Target: Lipocalin-like domain-containing protein from Dysgonomonas

Target sequence: MNTKDLLLIATIVFTMILGCTPKNNTQEAKVNGWYFVDFKAPDSIGEIIVSIKDFDSLKFESWKVTNIDGVDSVYVINGKVKPSKMKVYGDATRKSIGKFIVFLYNGQKICMPMLNDRIDKGNFAISSQALSSNKDKMLEMYESLKEEID

Starting minibinder sequence: MKRKKKAKYILLVVIPNMSSDEAFEKAKKAIKEAIKELDPEGESRILEARKNENIVAFLVLFVGEADDLHDVLFEEYGYSDPIIDSKKVE

A model of the two together, with the target as the first chain:
């Protein structure tokens, strides 16, 4: 009988009993990452494609389409999956041509792009209507995701 | 029925995760069709269209409500996350 296993189990249960309710302990405790969209599911979220732990890099960027005054920059998180996950991601994007994938962040659907092409190099972009012009909020999400990778 | 005054905007429409020339042309066509549906009077038009490896972007002169364009792009064309930033012109 392994005493360390019993202590670990007791520690997890004790944390739950103390009323600490992190989101990952609910029925909606899904990891941050890209998912297939499944409209038959109650939340329209299907199987995971890649999690945040499969991300190799993230880069916070501003996107400026034009120099016309009064049109703001949009903010985007560009990323790549680890080389070991490029095939999984590429296959998933191929299966999703003409369909959607969805990025979850802390249980929330951040963006749900339609795919029109397979993506072989593991690259992706995260942005949303609600956040794209809010530099501080986009930076906050970027910093949080960056910490979770590291 | 309430009087409806349609404002004129310059819209920046950004669609992330678009990586091919085919995806870009489909998005451009979708925006042209949505504009024609929402502004049949013909003033609205794409002013500029650009892409890079992850993103397509359109500068649009639009007579109407940006939320209506968003809804058409979502409901009829499946673009669930177009980012639309607007500046009122008139």
């Amino acid at each position: 009988m392994n005493t360390k296993d019993l202590l670990l189990i007791a520690t997890i249960v004790f944390t739950m009993i103390l009323g600490c309710t992190p989101k990952n302990n609910t029925q909606e405790a899904k990891v941050n990452g890209w998912y297939f969209v499944d409209f038959k599911a109650p939340d329209s979220i299907g199987e995971i494609i890649v999690s945040i732990k499969d991300f190799d890099s993230l880069k916070f960027e501003s996107w400026k389409v034009t120099n016309i005054d009064g049109v703001d920059s949009v903010y985007v998180i560009n990323g790549k999956v680890k080389p070991s996950k490029m095939k999984v991601y590429g296959d998933a994007t191929r299966k999703s041509i003409g369909k959607f994938i969805v990025f979850l962040y802390n249980g929330q659907k951040i963006c749900m792009p339609m795919l029109n092409d397979r993506i072989d190099k593991g690259n992706f972009a995260i942005s949303s209507q609600a956040l794209s012009s809010n530099k501080d909020k986009m930076l906050e999400m970027y910093e949080s995701l960056k910490e979770e990778i590291d | 029925m309430k009087r409806k005054k349609k404002a004129k905007y310059i819209l920046l429409v950004v669609i992330p995760n678009m990586s091919s020339d085919e995806a870009f042309e489909k998005a451009k066509k979708a925006i042209k069709e949505a504009i024609k549906e929402l502004d049949p009077e013909g003033e609205s038009r794409i002013l500029e269209a650009r892409k890079n490896e992850n993103i397509v972007a359109f500068l649009v002169l639009f007579v109407g409500e940006a939320d209506d364009l968003h809804d058409v792009l979502f409901e009829e064309y499946g673009y669930s996350d177009p980012i639309i930033d607007s500046k009122k012109v008139e």

The structures and binding outcomes described here are all computed predictions, not measurements.

## Variant 1: position 87

Methionine in place of the binder's Lys87 is predicted to destabilize the complex. The lysine, on the binder's fourth strand, rests against Gly70 in a target loop, whereas the mutant cannot be placed on the target with confidence. That loop also holds Asp69 and Asp72, so it may prefer a positive charge to a neutral chain of similar length. The starting design remains the template.

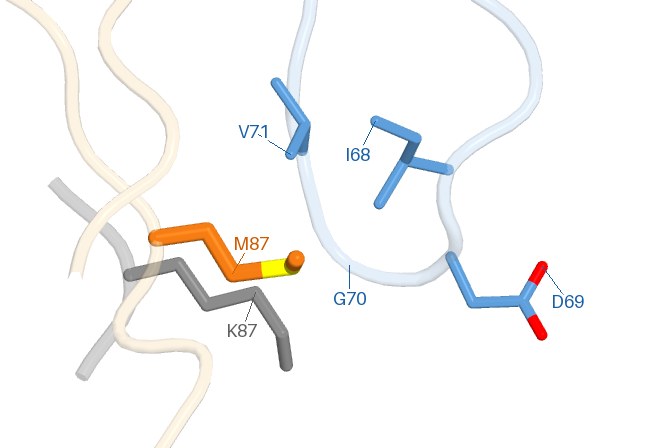
Methionine in place of binder Lys87 beside target Ile68, Asp69, Gly70 and Val71, with the old side chain gray, the new one orange and the target's residues blue. Only one of the repeated predictions is pictured each time, with dashes for its possible hydrogen bonds; the text follows the consensus of the predictions, so the two can differ.

## Variant 2: positions 12 and 81

With alanine in place of the binder's Leu12 and phenylalanine in place of its Asp81, predicted affinity falls. Leu12, on the first strand, lies against the target's Val65 and Val74, while Asp81, in a loop, only grazes target Cys111, Met112 and Pro113. The variant has no reliable pose. Lost hydrophobic packing, the added bulk of a ring, or both could be responsible, and neither mutation is kept.

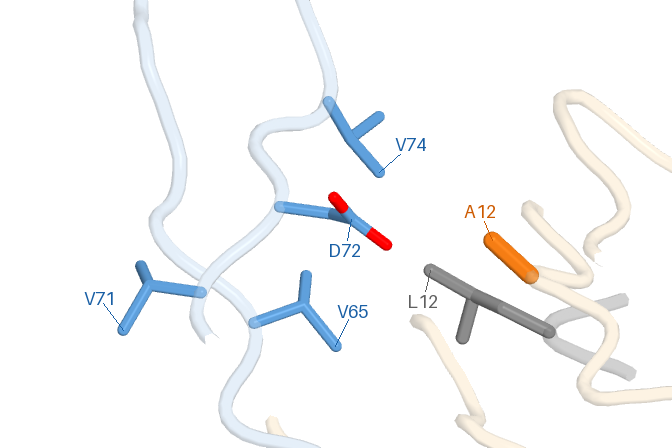
Alanine in place of binder Leu12, with target Val65, Val71, Asp72 and Val74.

## Variant 3: positions 16 and 50

Arginine in place of the binder's Pro16, together with asparagine in place of its Arg50, is computed to be unfavorable. In the template, Pro16 on the first strand brushes the target's Ala125, and Arg50 on the second hydrogen-bonds to the backbone of target Lys64. The variant's placement is uncertain. Asparagine may be too short to make that bond, and removing proline may loosen the backbone, but the effects cannot be separated.

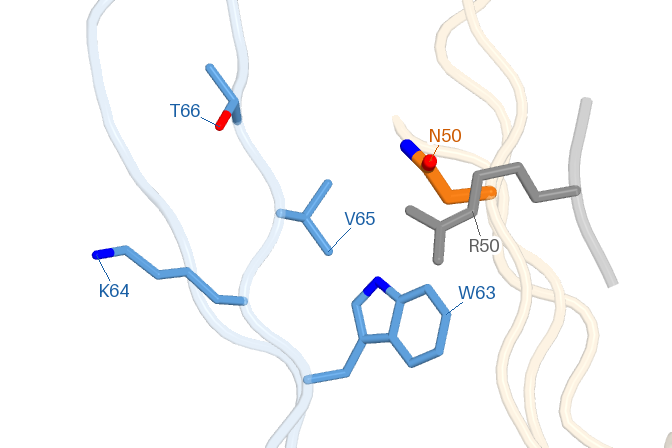
Asparagine in place of binder Arg50, with target Trp63, Lys64, Val65 and Thr66.

## Variant 4: position 54

Predicted affinity drops with lysine in place of the binder's Asn54. From its loop, the asparagine hydrogen-bonds to the target's Asn78 and Asn123 and leans on Phe124. No dependable model of the complex emerges with lysine. An amide can both donate and accept hydrogen bonds, so a longer, charged side chain that only donates is plausibly a poor substitute.

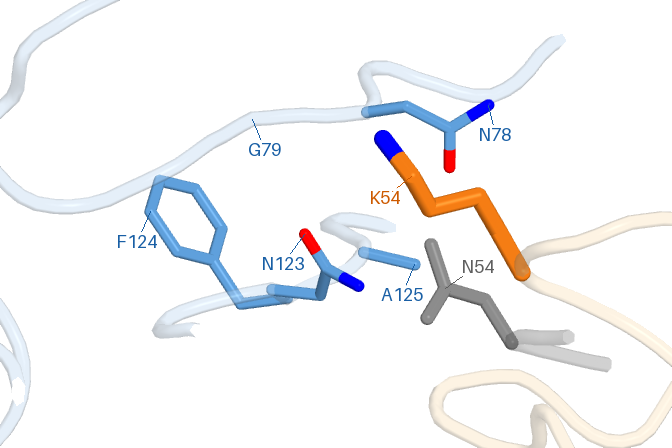
Lysine in place of binder Asn54, with target Asn78, Gly79, Asn123, Phe124 and Ala125.

## Variant 5: position 81

Isoleucine in place of the binder's Asp81 is predicted to destabilize the complex, and leaves the binding pose in doubt. The aspartate makes only glancing contact with target Cys111, Met112 and Pro113, so the contacts do little to explain this. A small polar residue may support the shape of this binder loop better than a branched hydrophobic one.

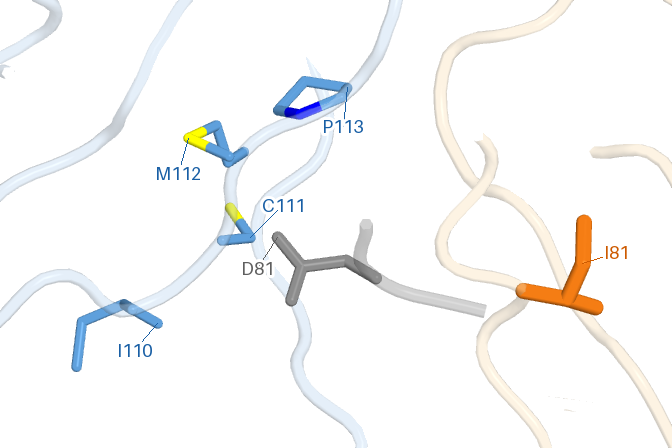
Isoleucine in place of binder Asp81, with the variant laid onto the earlier design's pose beside target Ile110, Cys111, Met112 and Pro113.

## Variant 6: position 54

Glutamine in place of the binder's Asn54 is computed to be unfavorable. It keeps the amide that bonds to the target's Asn78 and Asn123, yet gives no trustworthy pose. Glutamine and lysine are both longer than asparagine, which suggests that reach matters here. Asparagine's ease in adopting tight-turn conformations could also contribute.

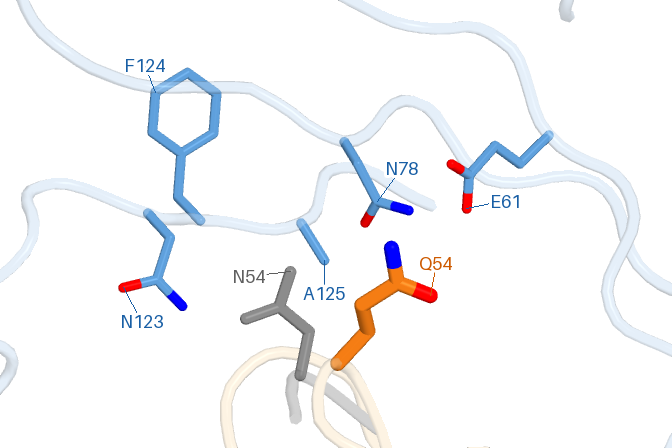
Glutamine in place of binder Asn54, with the variant laid onto the earlier design's pose beside target Glu61, Asn78, Asn123, Phe124 and Ala125.

## Variant 7: position 82

With valine in place of the binder's Pro82, predicted affinity rises. Both residues only skim the target's Gln129, so direct contact does not account for the gain. The position lies just before the fourth strand, and valine, which favors extended backbones, may help that strand settle against the target. This variant becomes the template.

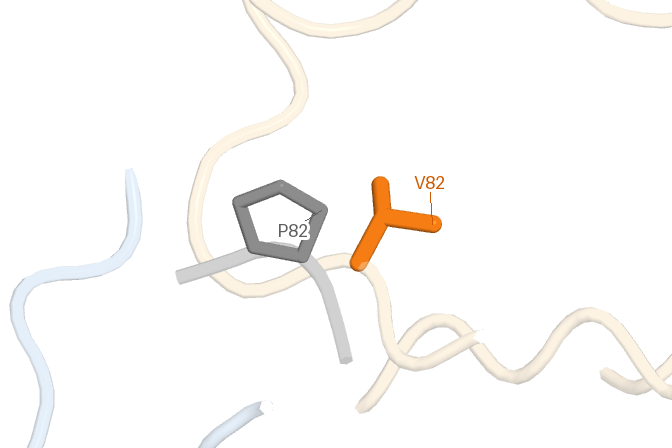
Valine in place of binder Pro82, with no target residue close enough to be drawn.

## Variant 8: position 57

Glycine in place of the binder's Ala57 is predicted to destabilize the complex. The alanine's methyl group, on the third strand, sits against the target's Trp63, and glycine hardly reaches that ring. Even this small hydrophobic contact seems worth having, and glycine may also make the strand more flexible. The template keeps Ala57.

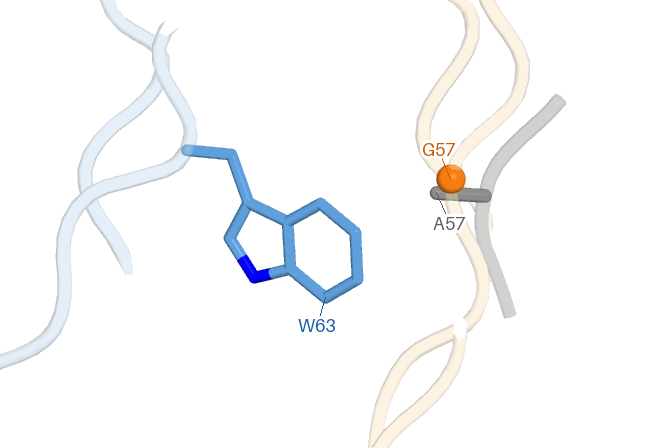
Glycine in place of binder Ala57, with target Trp63.

## Variant 9: position 55

Predicted affinity falls sharply with tyrosine in place of the binder's Ile55. The isoleucine, also on the third strand, packs against the target's Trp63 and Val76. With tyrosine, the prediction settles on no convincing arrangement. The likely reason is that a large, rigid ring does not fit between the binder's strand and these target side chains.

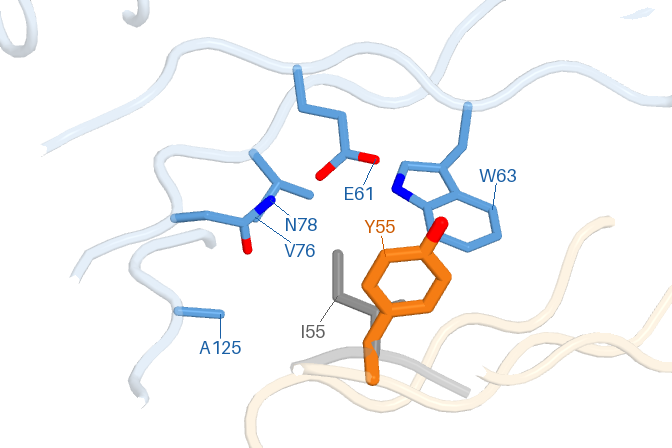
Tyrosine in place of binder Ile55, with the variant laid onto the earlier design's pose beside target Glu61, Trp63, Val76, Asn78 and Ala125.

## Variant 10: positions 56 and 85

Leucine in place of the binder's Val56, combined with serine in place of its Asp85, is predicted to stabilize the complex. Position 56, on the third strand, has no consistent target contact with either residue. On the fourth strand, Asp85 only brushes the target's Val71 to Val74 stretch, whereas serine hydrogen-bonds to the backbone of target Asp72. Elsewhere, binder Met18 gains packing on target Asn116, binder Asn54 meets target Ala125, and binder Lys87 bonds to the backbone of target Asp69.

Removing a negative charge near an acidic loop is chemically sensible, but leucine could be helping through the binder's fold, so the credit belongs to the pair. Both mutations enter the template.

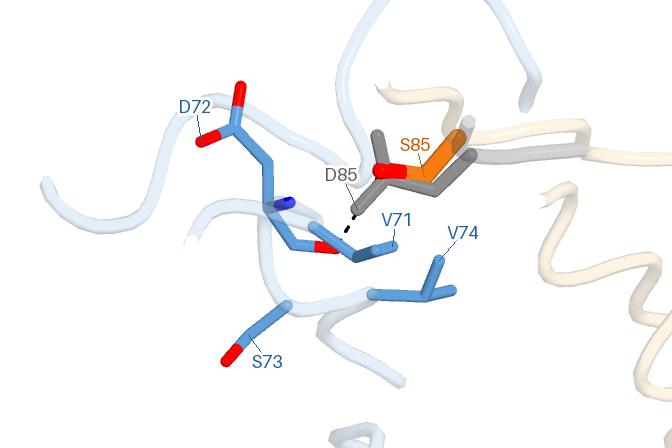
Serine in place of binder Asp85, with target Val71, Asp72, Ser73 and Val74.

## Variant 11: position 55

Alanine in place of the binder's Ile55 is computed to be strongly favorable. Alanine gives up the contact with target Val76 but still touches Trp63, and binder Val14 now reaches that tryptophan too. Meanwhile, binder Asn54 loses its hydrogen bond to target Asn78 and its packing on Phe124 and Ala125.

The smaller side chain probably lets the binder's strands fit more snugly around Trp63, outweighing those losses. This reading also agrees with the result for tyrosine. Ala55 is carried forward in the new template.

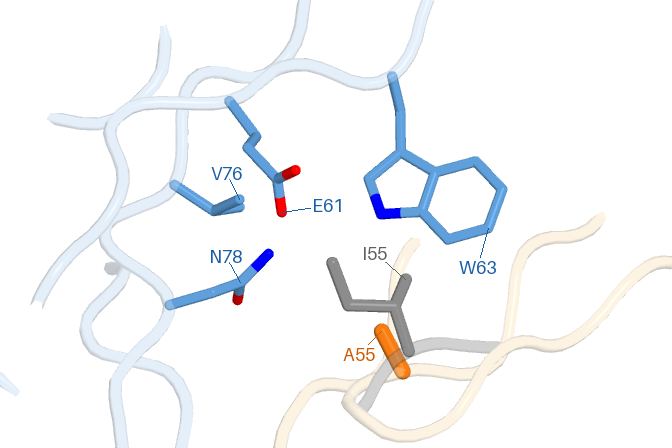
Alanine in place of binder Ile55, with target Glu61, Trp63, Val76 and Asn78.

## Variant 12: position 81

With methionine in place of the binder's Asp81, predicted affinity drops steeply. In the current template the aspartate is seated against the target's Met112 and Pro113, while the mutant has no well-defined pose. Those neighbors are nonpolar, yet both flexible methionine and branched isoleucine do worse than aspartate. Its compact size, or a role in shaping the binder loop, may be what counts.

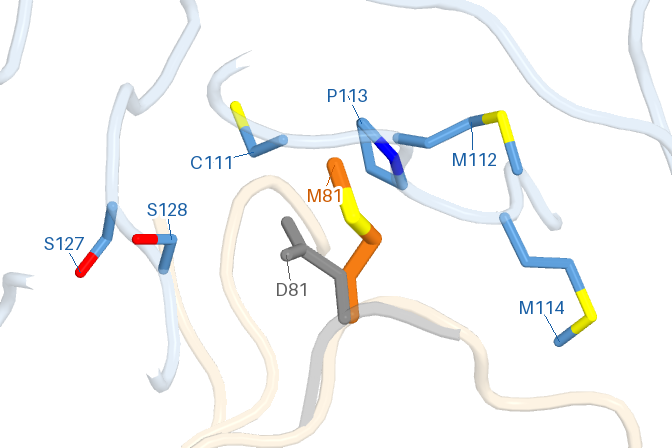
Methionine in place of binder Asp81, with the variant laid onto the earlier design's pose beside target Cys111, Met112, Pro113, Met114, Ser127 and Ser128.

## Variant 13: positions 52 and 84

Arginine in place of the binder's Asn52 and leucine in place of its Ile84 are together predicted to destabilize the complex greatly. On the second strand, arginine lies against target Trp63, as asparagine does. On the fourth, Ile84's backbone hydrogen bond to target Gln129 gives way to leucine packing on Val74, Gln129 and Ser132.

The whole pose shifts. Binder Leu12, Val14 and Asn17 lose their packing on target Trp63, Val74 and Ala125, respectively. Binder Asn17 meets target Phe124 instead, and binder Asn54 regains its bond to target Asn78, but binder Glu53 comes close to the like-charged target Glu61. Disturbed hydrophobic packing and charge repulsion could explain the loss, though neither mutation can be singled out.

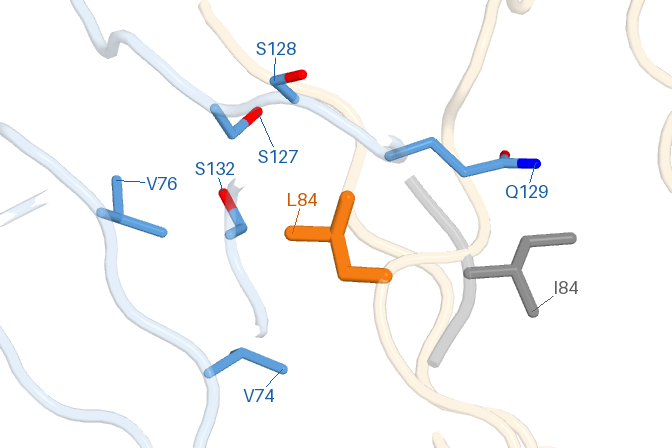
Leucine in place of binder Ile84, with the old binder laid onto the new pose beside target Val74, Val76, Ser127, Ser128, Gln129 and Ser132.

## Variant 14: position 55

Leucine in place of the binder's Ala55 is computed to be unfavorable. It touches target Trp63 and restores the contact with Val76, but binder Val14 comes away from Trp63. Val14 thus reaches the tryptophan with alanine at position 55, and not with leucine or isoleucine, supporting the idea that bulk here holds the binder off the ring. Ala55 stays.

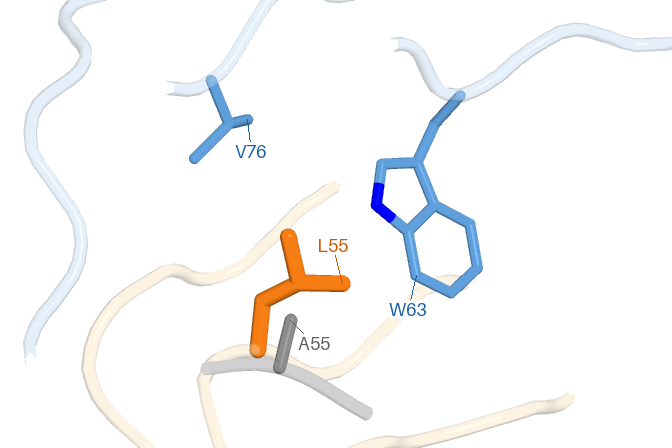
Leucine in place of binder Ala55, with target Trp63 and Val76.

## Variant 15: position 85

Tyrosine in place of the binder's Ser85 brings a large fall in predicted affinity. Serine bonds to the backbone of target Asp72. Tyrosine also hydrogen-bonds to Asp72 and packs against it and target Ser133, but binder Lys87 loses its packing on target Val71. The ring may keep the fourth strand from lying close to this loop, despite its own added contacts.

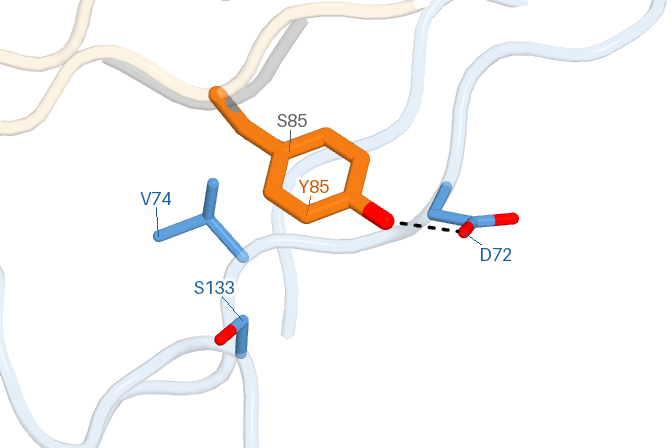
Tyrosine in place of binder Ser85, with the old binder laid onto the new pose beside target Asp72, Val74 and Ser133.

## Variant 16: position 52

Phenylalanine in place of the binder's Asn52 is computed to be highly unfavorable. Asparagine rests on target Trp63, whereas the phenyl ring lies against Val65. Binder Leu12 and Ala57 also lose Trp63, and the backbone of binder Glu53 no longer bonds to target Asn123. New interactions, from binder Asn54 to target Asn78 and from binder Leu59 to target Thr66, apparently fail to compensate. As with the arginine-containing variant, a larger residue here accompanies poorer packing around the tryptophan.

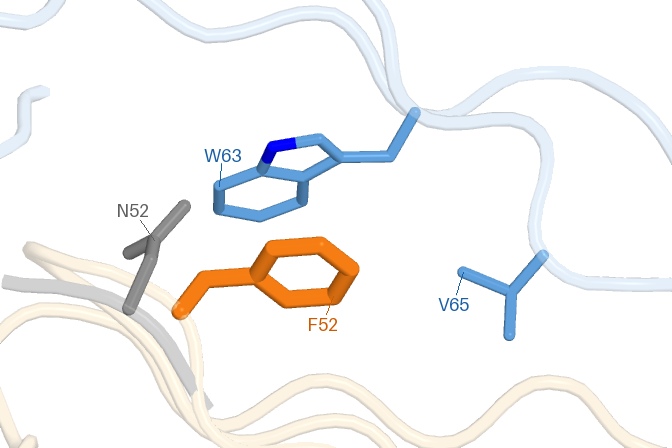
Phenylalanine in place of binder Asn52, with target Trp63 and Val65.

## Variant 17: positions 18 and 24

With alanine in place of the binder's Met18 and leucine in place of its Phe24, predicted affinity falls markedly. Met18 extends from a loop onto the target's Met114 and Asn116, and alanine makes no lasting contact. Position 24, in the first helix, stays off the target with either residue. The cost could come from the lost methionine packing, from a change within the binder's fold, or from both. The template is unchanged.

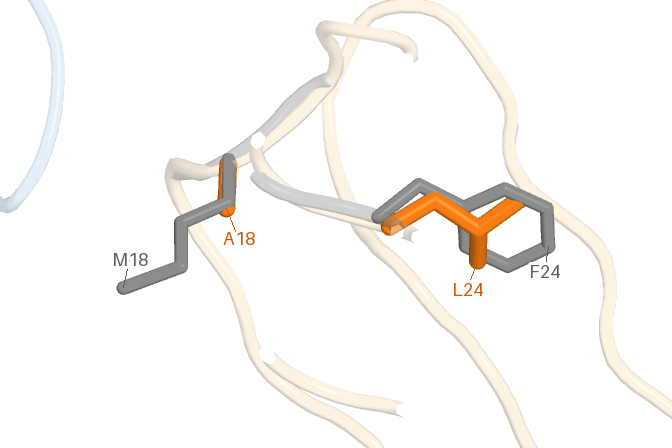
Alanine in place of binder Met18 and leucine in place of Phe24, with the old binder laid onto the new pose and no target residue close enough to be drawn.

## The resulting design

The best design overall is variant 11, with alanine in place of Ile55, leucine in place of Val56, valine in place of Pro82 and serine in place of Asp85. Its predicted affinity is far above that of the starting design, and its interface is modelled with confidence.

Final sequence: MKRKKKAKYILLVVIPNMSSDEAFEKAKKAIKEAIKELDPEGESRILEARKNENALAFLVLFVGEADDLHDVLFEEYGYSDVIISSKKVE

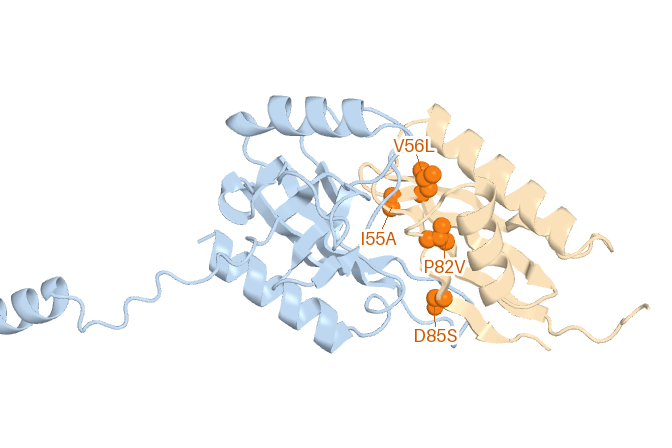
The whole final complex, with the target pale blue, the binder pale orange and the side chains that differ from the start as orange spheres.

## What the target wants from a binder

The predictions favor a close fit around the target's Trp63, Val65 and Val74. Binder Leu12 and Val14 supply aliphatic packing there, while compact Asn52, Ala55 and Ala57 lie against the tryptophan. Alanine is the best residue tried at 55, and is preferred to glycine at 57.

Along the target's Asp69 to Asp72 loop, they favor lysine at binder position 87 and a small, neutral hydrogen-bonding residue at 85, although serine's gain came together with Leu56. Nearby, binder Ile83 packs on target Val74 and the stretch around Gln129, and valine is preferred to proline at 82.

Binder Asn54, bonded to target Asn123, and Asp81, against target Met112 and Pro113, are best left short and polar. Binder Met18 covers target Met114 and Asn116, though its contribution is not isolated.

The predictions argue against aromatic rings at binder positions 52, 55 and 85, longer side chains at 54, and hydrophobic replacements at 81. Extra contacts at one position tend not to pay when they pull neighboring binder residues off the target, especially off Trp63.